The binder, a 75-residue miniprotein, covered a largely hydrophobic face of the first helix in the C-terminal domain of an actinomycete TetR-family protein, along with a neighboring patch from later in the chain. No binding was measured; every structure and outcome here is a computational prediction.

Target: MGSRDELLDTVTETVVTAALAARPTGAAATPGDEIRVVALALFDAIAEHSWLATRLILQVVRNPVGPVTVGIFERIGRQVEALGVPQGSWFDAASTLVHYILGAVSQNAHIDGGSSAVEPDRAEFLDASVTAWQELDPEDYPFMHAIVGQLGEHDDREQFLTGIAIVLDGLTRLG

Starting binder: GDSDDDDDDYSDEEVKKLRKQIRYFLKKFKGSDSPEAKSAKKLLRLAMRMLKNGDDLDDVKFILEIVYETFLRPQ

Predicted starting complex, target first:
């Protein structure tokens, strides 16, 4: 067997391909809903396999012509086209969606799986973060104090979908 | 037996167990050409090849865990 990286790349490709195949294109009512299907397939796969987020990011960064990267871009990009985004903006629109999805699922997986060690669980991480934000000097960081309650109340899945909705709203204004 | 006599019975017995598990999982996908079955079979064939090559058994166990969690565990 080659390196451990080669093993993880093969497993990553297989798991992601299976997650996307389990949710075939064309079942959703709108192109935005089709994008949410892809996004949630990745979100759910990473929730079940905490190691996957880092490996998926590495595949996209290190192998931009690999089947995972081009498959995700193609699937998202077809919906960007169906949304009526002007063709001159397709690359930026698709890239923005892919970057948001990968960044958010990766950031949430690191938080859920802890930091570098075996982790505090998500609730402990959030409690510590709320406490740390509350201790910031309010004259220096008034915005952080204004949103600390939202940090303590948020749900990762709902926040992820809200971000997709914000990006989609922005994309429909291109042109 | 060639897998069970040279160095330690512990290693040989674990290899036999893992081989049985790989074959059991392969049987679950026998006759299916769905994309899910093709993906699972690809991983299981990799696991079997790694066992034959004497690769790290923890990597074989990892593959089997992924196949179970991704394709066999009830959703």
């Amino acid at each position: 067997m080659g390196s451990r990286d080669e093993l993880l790349d093969t497993v990553t490709e297989t798991v992601v391909t299976a997650a996307l195949a389990a949710r075939p294109t064309g079942a959703a009512a709108t192109p935005g809903d089709e994008i949410r299907v892809v996004a949630l397939a990745l979100f759910d796969a990473i929730a079940e396999h905490s190691w996957l987020a880092t490996r998926l990011i590495l595949q996209v960064v290190r192998n931009p012509v690999g089947p995972v990267t081009v498959g995700i871009f193609e699937r998202i990009g077809r919906q960007v086209e169906a949304l009526g985004v002007p063709q001159g903006s397709w690359f930026d629109a698709a890239s923005t969606l892919v970057h948001y999805i990968l960044g958010a699922v990766s950031q949430n997986a690191h938080i859920d799986g802890g930091s570098s060690a075996v982790e505090p669980d998500r609730a402990e991480f959030l409690d510590a973060s709320v406490t740390a934000w509350q201790e910031l000097d309010p004259e220096d960081y008034p915005f952080m104090h204004a949103i600390v309650g939202q940090l303590g109340e948020h749900d990762d899945r709902e926040q992820f979908l809200t971000g997709i909705a914000i990006v989609l709203d922005g994309l429909t204004r291109l042109g | 037996g060639d897998s069970d006599d040279d160095d330690d019975d512990y290693s040989d017995e674990e290899v036999k167990k893992l081989r049985k598990q790989i074959r059991y999982f392969l049987k679950k996908f026998k006759g299916s050409d769905s994309p899910e079955a093709k993906s699972a079979k690809k991983l299981l064939r990799l696991a079997m090849r790694m066992l034959k090559n004497g690769d790290d058994l923890d990597d074989v166990k990892f593959i089997l865990e992924i196949v179970y969690e991704t394709f066999l565990r009830p959703q």

The target's L7, L8, V11 and W51 formed a nonpolar patch, met by F62, I63 and I66 on the binder's third helix. From the binder's second helix, L43 lay against target V11 and T14, and L46 against T10. At the edges, binder D59 and R73 made salt bridges with target R4 and E48, respectively.

## Variant 1: I63Y

Once I63Y was made, the binder was predicted to grip the target more loosely than the starting design did. I63 had rested against the target's L7, but the tyrosine variant had no reliable docked position. A long, rigid ring with a polar tip probably fitted poorly where a compact aliphatic group had been.

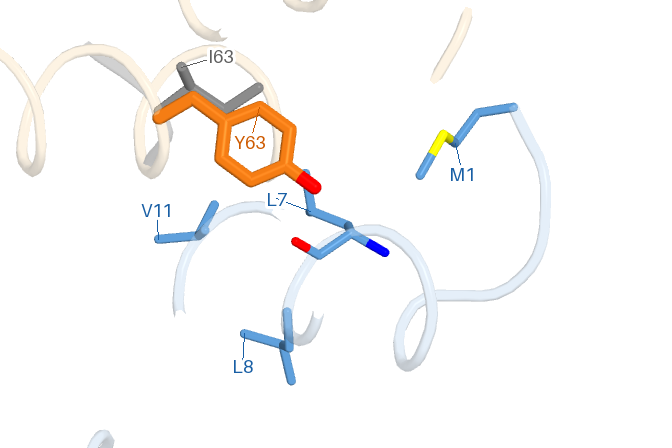
I63Y, overlaid on the earlier pose near target L7, L8 and V11, with the old side chain gray, the new one orange and target residues blue. Here and below, any dashes link polar atoms that lie close in one sampled model; a bond that most other predictions lack is treated as absent in the text.

## Variant 2: M50I

In terms of predicted binding, M50I put the binder on par with the current lead, still the starting design. Methionine and isoleucine, on the second helix, each only grazed target L7, so the mutation exchanged one marginal hydrophobic contact for another.

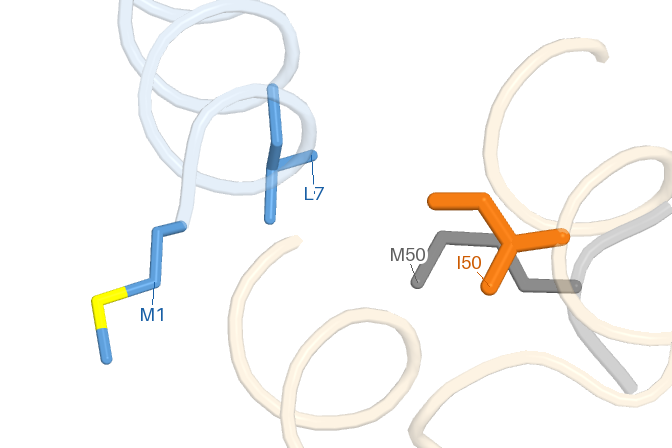
M50I beside target M1 and L7.

## Variant 3: D5G

Modeling suggested that, upon D5G, the binder retained its affinity. This position lay in the binder's acidic N-terminal tail, and neither residue made lasting contact with the target.

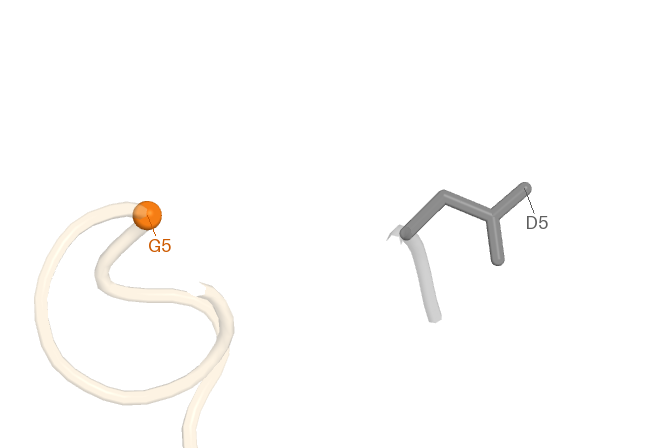
D5G, with the old binder overlaid on the new pose and no target residue near enough to draw.

## Variant 4: F62I

With F62I, the predicted grip was looser than the current lead's. The phenylalanine had sat among target L8, V11 and W51, and with isoleucine the binder found no convincing pose. A shorter, branched side chain presumably could not span those residues as the ring had.

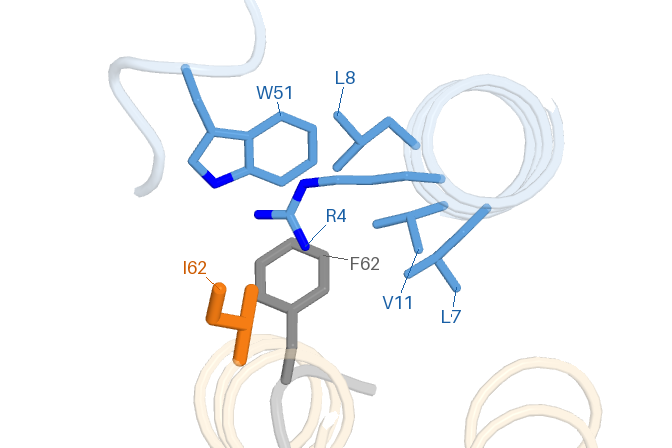
F62I among target R4, L7, L8, V11 and W51.

## Variant 5: D55S

D55S presumably left the binder equal to the current lead in binding the target. Neither aspartate nor serine, in the loop before the third helix, engaged the target steadily, so the charge seemed dispensable.

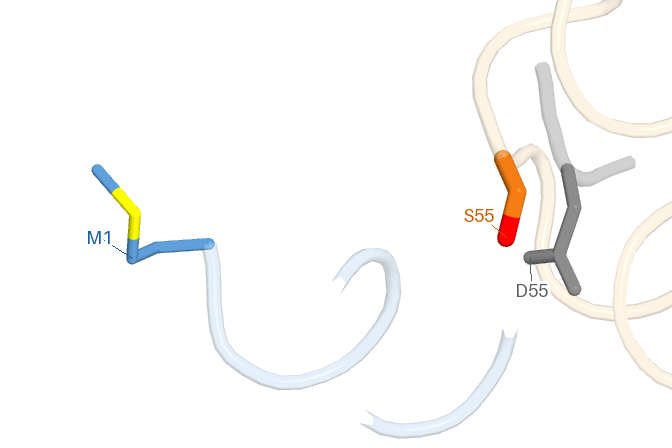
D55S near target M1.

## Variant 6: F62Q

Modeling indicated that the binder lost affinity upon F62Q. The ring's packing against target L8, V11 and W51 gave way to an uncertain placement of the binder. Glutamine lacks the broad aromatic face, and its amide would be costly to bury among nonpolar groups.

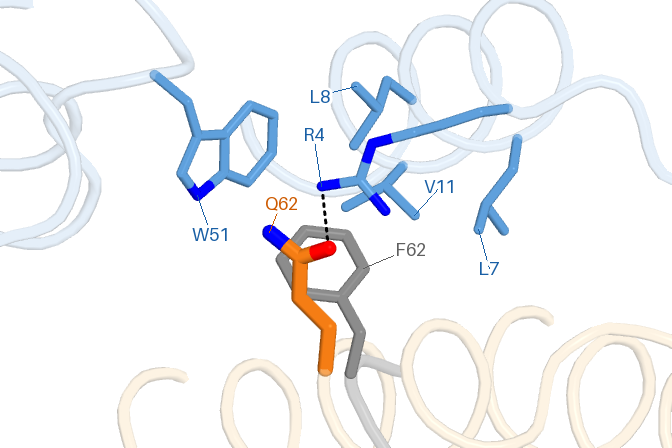
F62Q with target L7, L8, V11 and W51 around it.

## Variant 7: F62L

Carrying F62L, the binder was expected to hold the target less tightly than the current lead. Again no dependable pose emerged. Since leucine, isoleucine and glutamine all fell short, hydrophobicity alone seemed insufficient: the site beside target W51 probably needed the size and flat shape of the ring.

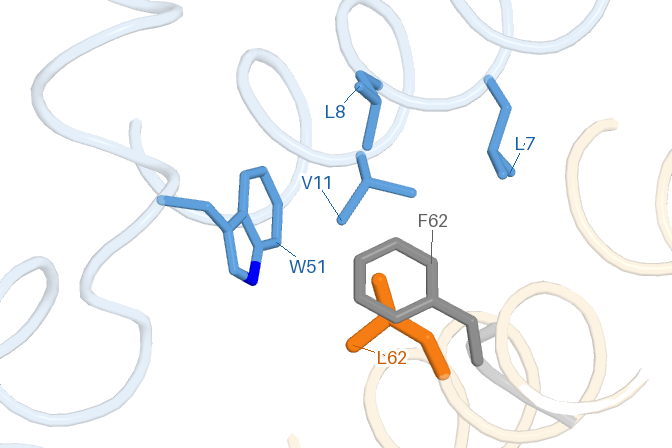
F62L facing target L7, L8, V11 and W51.

## Variant 8: E69K

For predicted binding, E69K made the binder superior to the current lead. The glutamate, late in the third helix, had only brushed target E48 and H49, whereas lysine lay against H49. Reversing the charge may also have relieved repulsion from E48, although the lysine formed no salt bridge. E69K was carried forward.

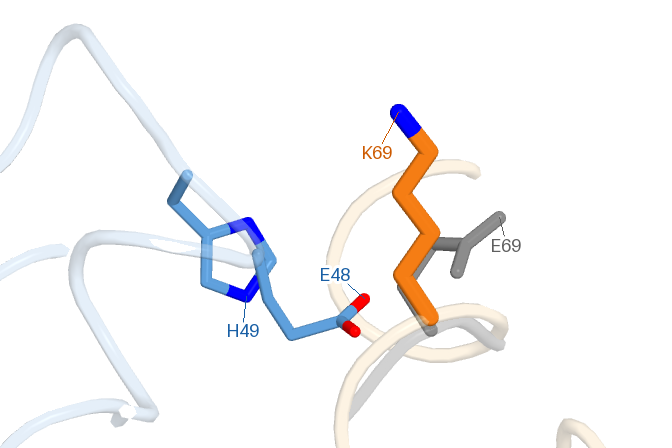
E69K next to target E48 and H49.

## Variant 9: M50R

The modeling suggested a gain in affinity upon M50R. Where methionine had skimmed target L7, arginine packed against it and hydrogen-bonded to the backbone of target S3. Arginine can serve such an edge by pairing a nonpolar stem with a polar tip, which may have helped here. This variant became the current lead.

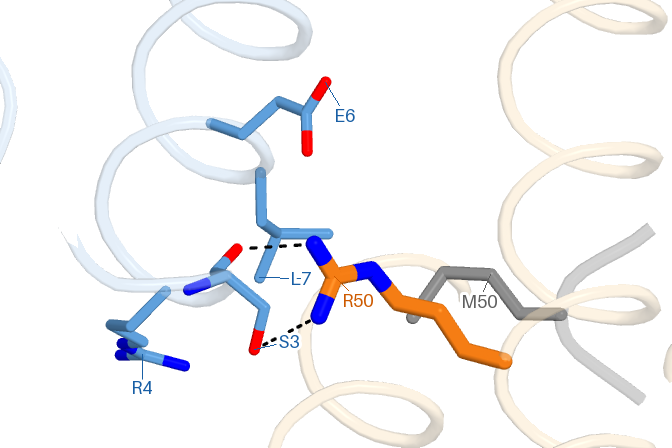
M50R alongside target S3, R4, E6 and L7.

## Variant 10: S39A

Once S39A was added, the binder was predicted to grip more tightly than the current lead. Serine, on the second helix, had just touched target T14; alanine touched T14 and A18, still lightly. Such faint contacts hardly explain the gain, though alanine's preference for helices and the removal of a hydroxyl near a nonpolar surface could have contributed. S39A was kept.

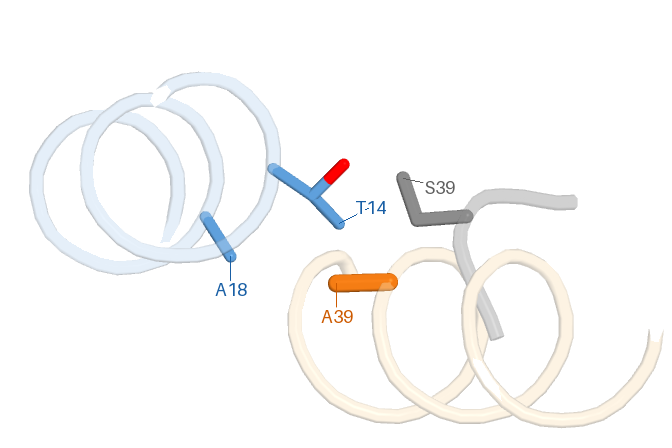
S39A opposite target T14 and A18.

## Variant 11: R50I

In predicted binding, R50I left the binder level with the current lead. In that lead, R50 packed against target G2 and L7, and its hydrogen bond now went to the backbone of G2. Isoleucine kept only a glancing contact with L7, at no evident cost, and the arginine stayed.

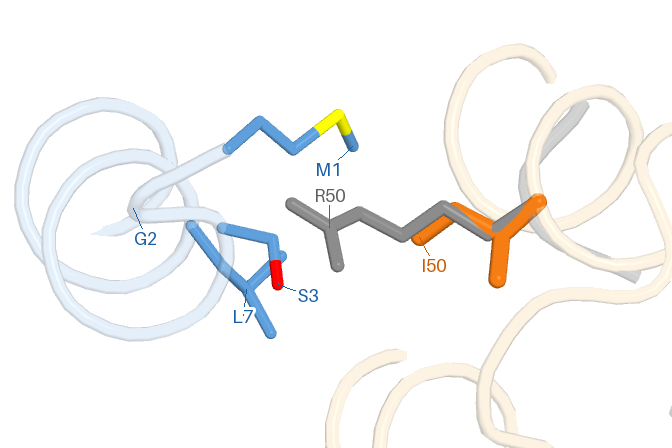
R50I near target M1, G2, S3 and L7.

## Variant 12: R50M

Modeling suggested that affinity was retained upon the reversion R50M. Methionine likewise gave up target G2 and only grazed L7. Arginine's earlier advantage therefore did not reappear with A39 present. Its shifting hydrogen-bond partner hinted at a loose, optional interaction, but the contacts did not settle the discrepancy. R50 remained in the lead.

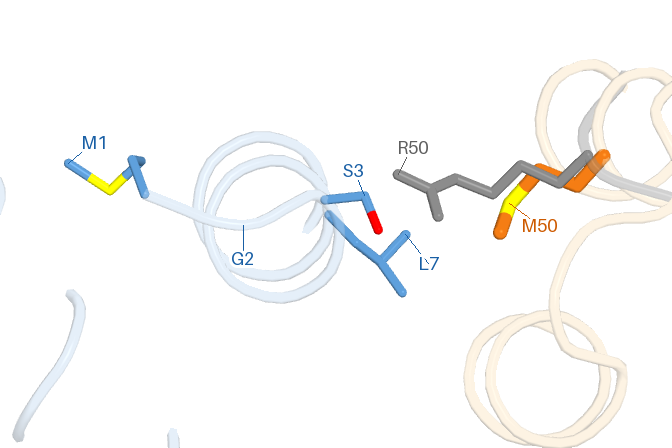
R50M near target M1, G2, S3 and L7.

## Variant 13: T70Q

With T70Q in place, the computed grip was about as tight as the current lead's. Glutamine preserved threonine's hydrogen bond to target H49 and also reached V15. The added packing brought no clear benefit, perhaps because a longer side chain costs more to immobilize, and T70 was retained.

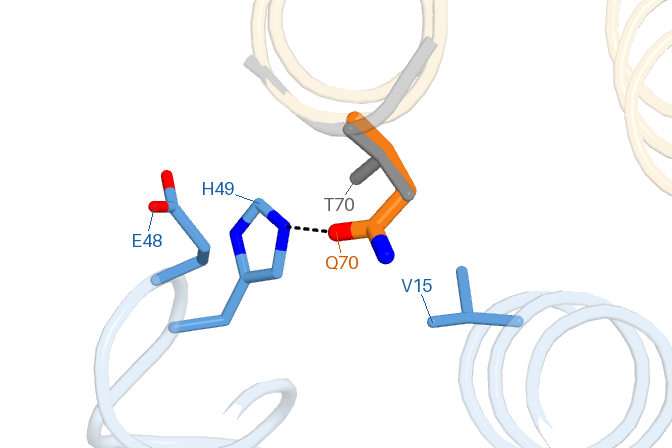
T70Q beside target V15, E48 and H49.

## Variant 14: I66V

I66V presumably made the binder better than the current lead at binding the target. Isoleucine had packed against target V11, H49 and W51; valine kept V11 and H49 but no longer reached W51. The contacts alone did not explain this, though removing a methylene may have eased crowding and let the third helix settle. The mutation joined the lead.

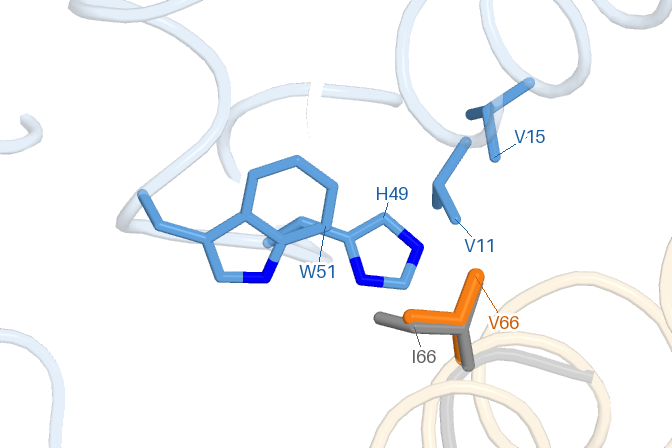
I66V among target V11, V15, H49 and W51.

## Variant 15: L43Q

Modeling pointed to a large loss of affinity upon L43Q. Leucine had covered target V11 and T14, whereas glutamine lay against L7 and the whole binder shifted. Binder P35 left target A21, and binder R50 and D59 came off L7. In exchange, binder A39 packed on T14, V66 met L7, and the backbone of D58 hydrogen-bonded to target R4, without making up the deficit. The leucine had probably held the second helix in register, a hydrophobic role ill suited to an amide.

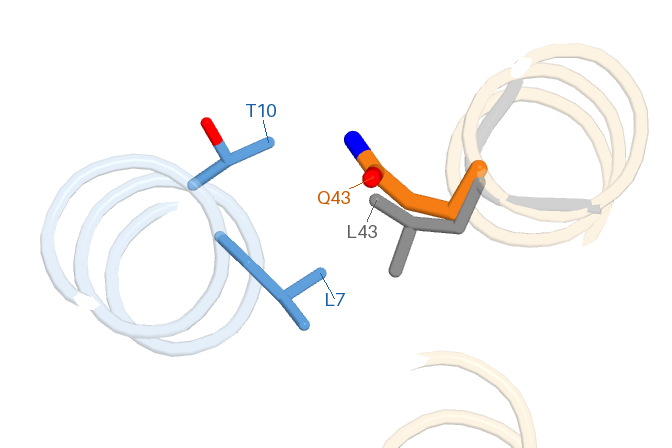
L43Q, with the old binder overlaid on the new pose, near target L7 and T10.

## Variant 16: N53R

Once N53R was made, the binder was predicted to grip about as tightly as the current lead. Neither side chain, at the end of the second helix, made persistent contact with the target, so the added charge apparently had no partner. The mutation was not kept.

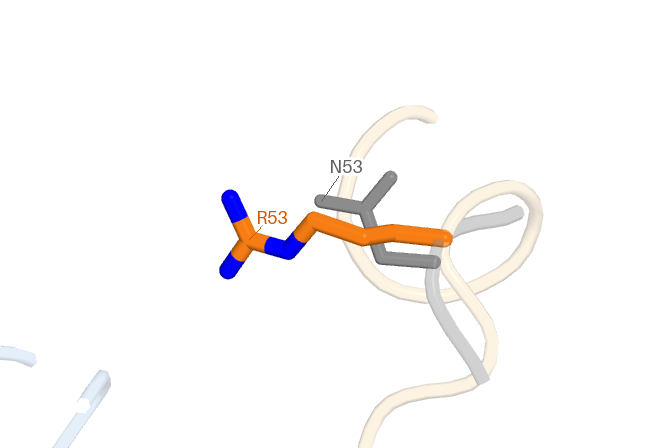
N53R, with no target residue close enough to be shown.

## What the target wants

The best design overall was variant 14, carrying S39A/M50R/I66V/E69K. It was predicted to bind far better than the starting design, with a confidently modeled interface.

Final binder: GDSDDDDDDYSDEEVKKLRKQIRYFLKKFKGSDSPEAKAAKKLLRLAMRRLKNGDDLDDVKFILEVVYKTFLRPQ

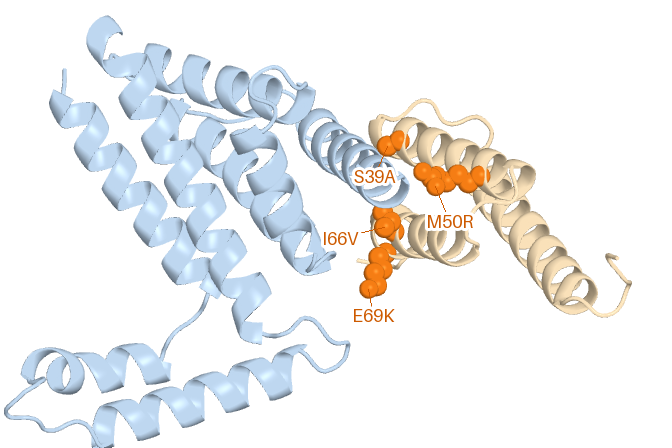
The final complex, with the target pale blue, the binder pale orange and the side chains that differ from the start as orange spheres.

The predictions favored a closely fitted hydrophobic center on the binder: the aromatic F62 against target L7, L8, V11 and W51, the aliphatic L43 over V11 and T14, and the compact I63 on L7. Size mattered in both directions, with valine preferred to isoleucine at binder position 66. Alanine was favored over serine at 39, facing target T14 and A18.

At the rim, the models favored lysine over glutamate at binder position 69 and accepted threonine or glutamine at 70 as a hydrogen-bond partner for target H49. Arginine at 50 helped initially but later appeared interchangeable with methionine or isoleucine. The salt bridges from binder D59 to target R4 and from R73 to E48 were present in both the starting and final designs, though never tested by mutation, while the changes at binder positions 5, 53 and 55 made little difference.

The predictions argued against replacing the ring at 62 with a smaller aliphatic or polar group, putting a bulky tyrosine at 63 and, above all, introducing a polar side chain such as glutamine at 43.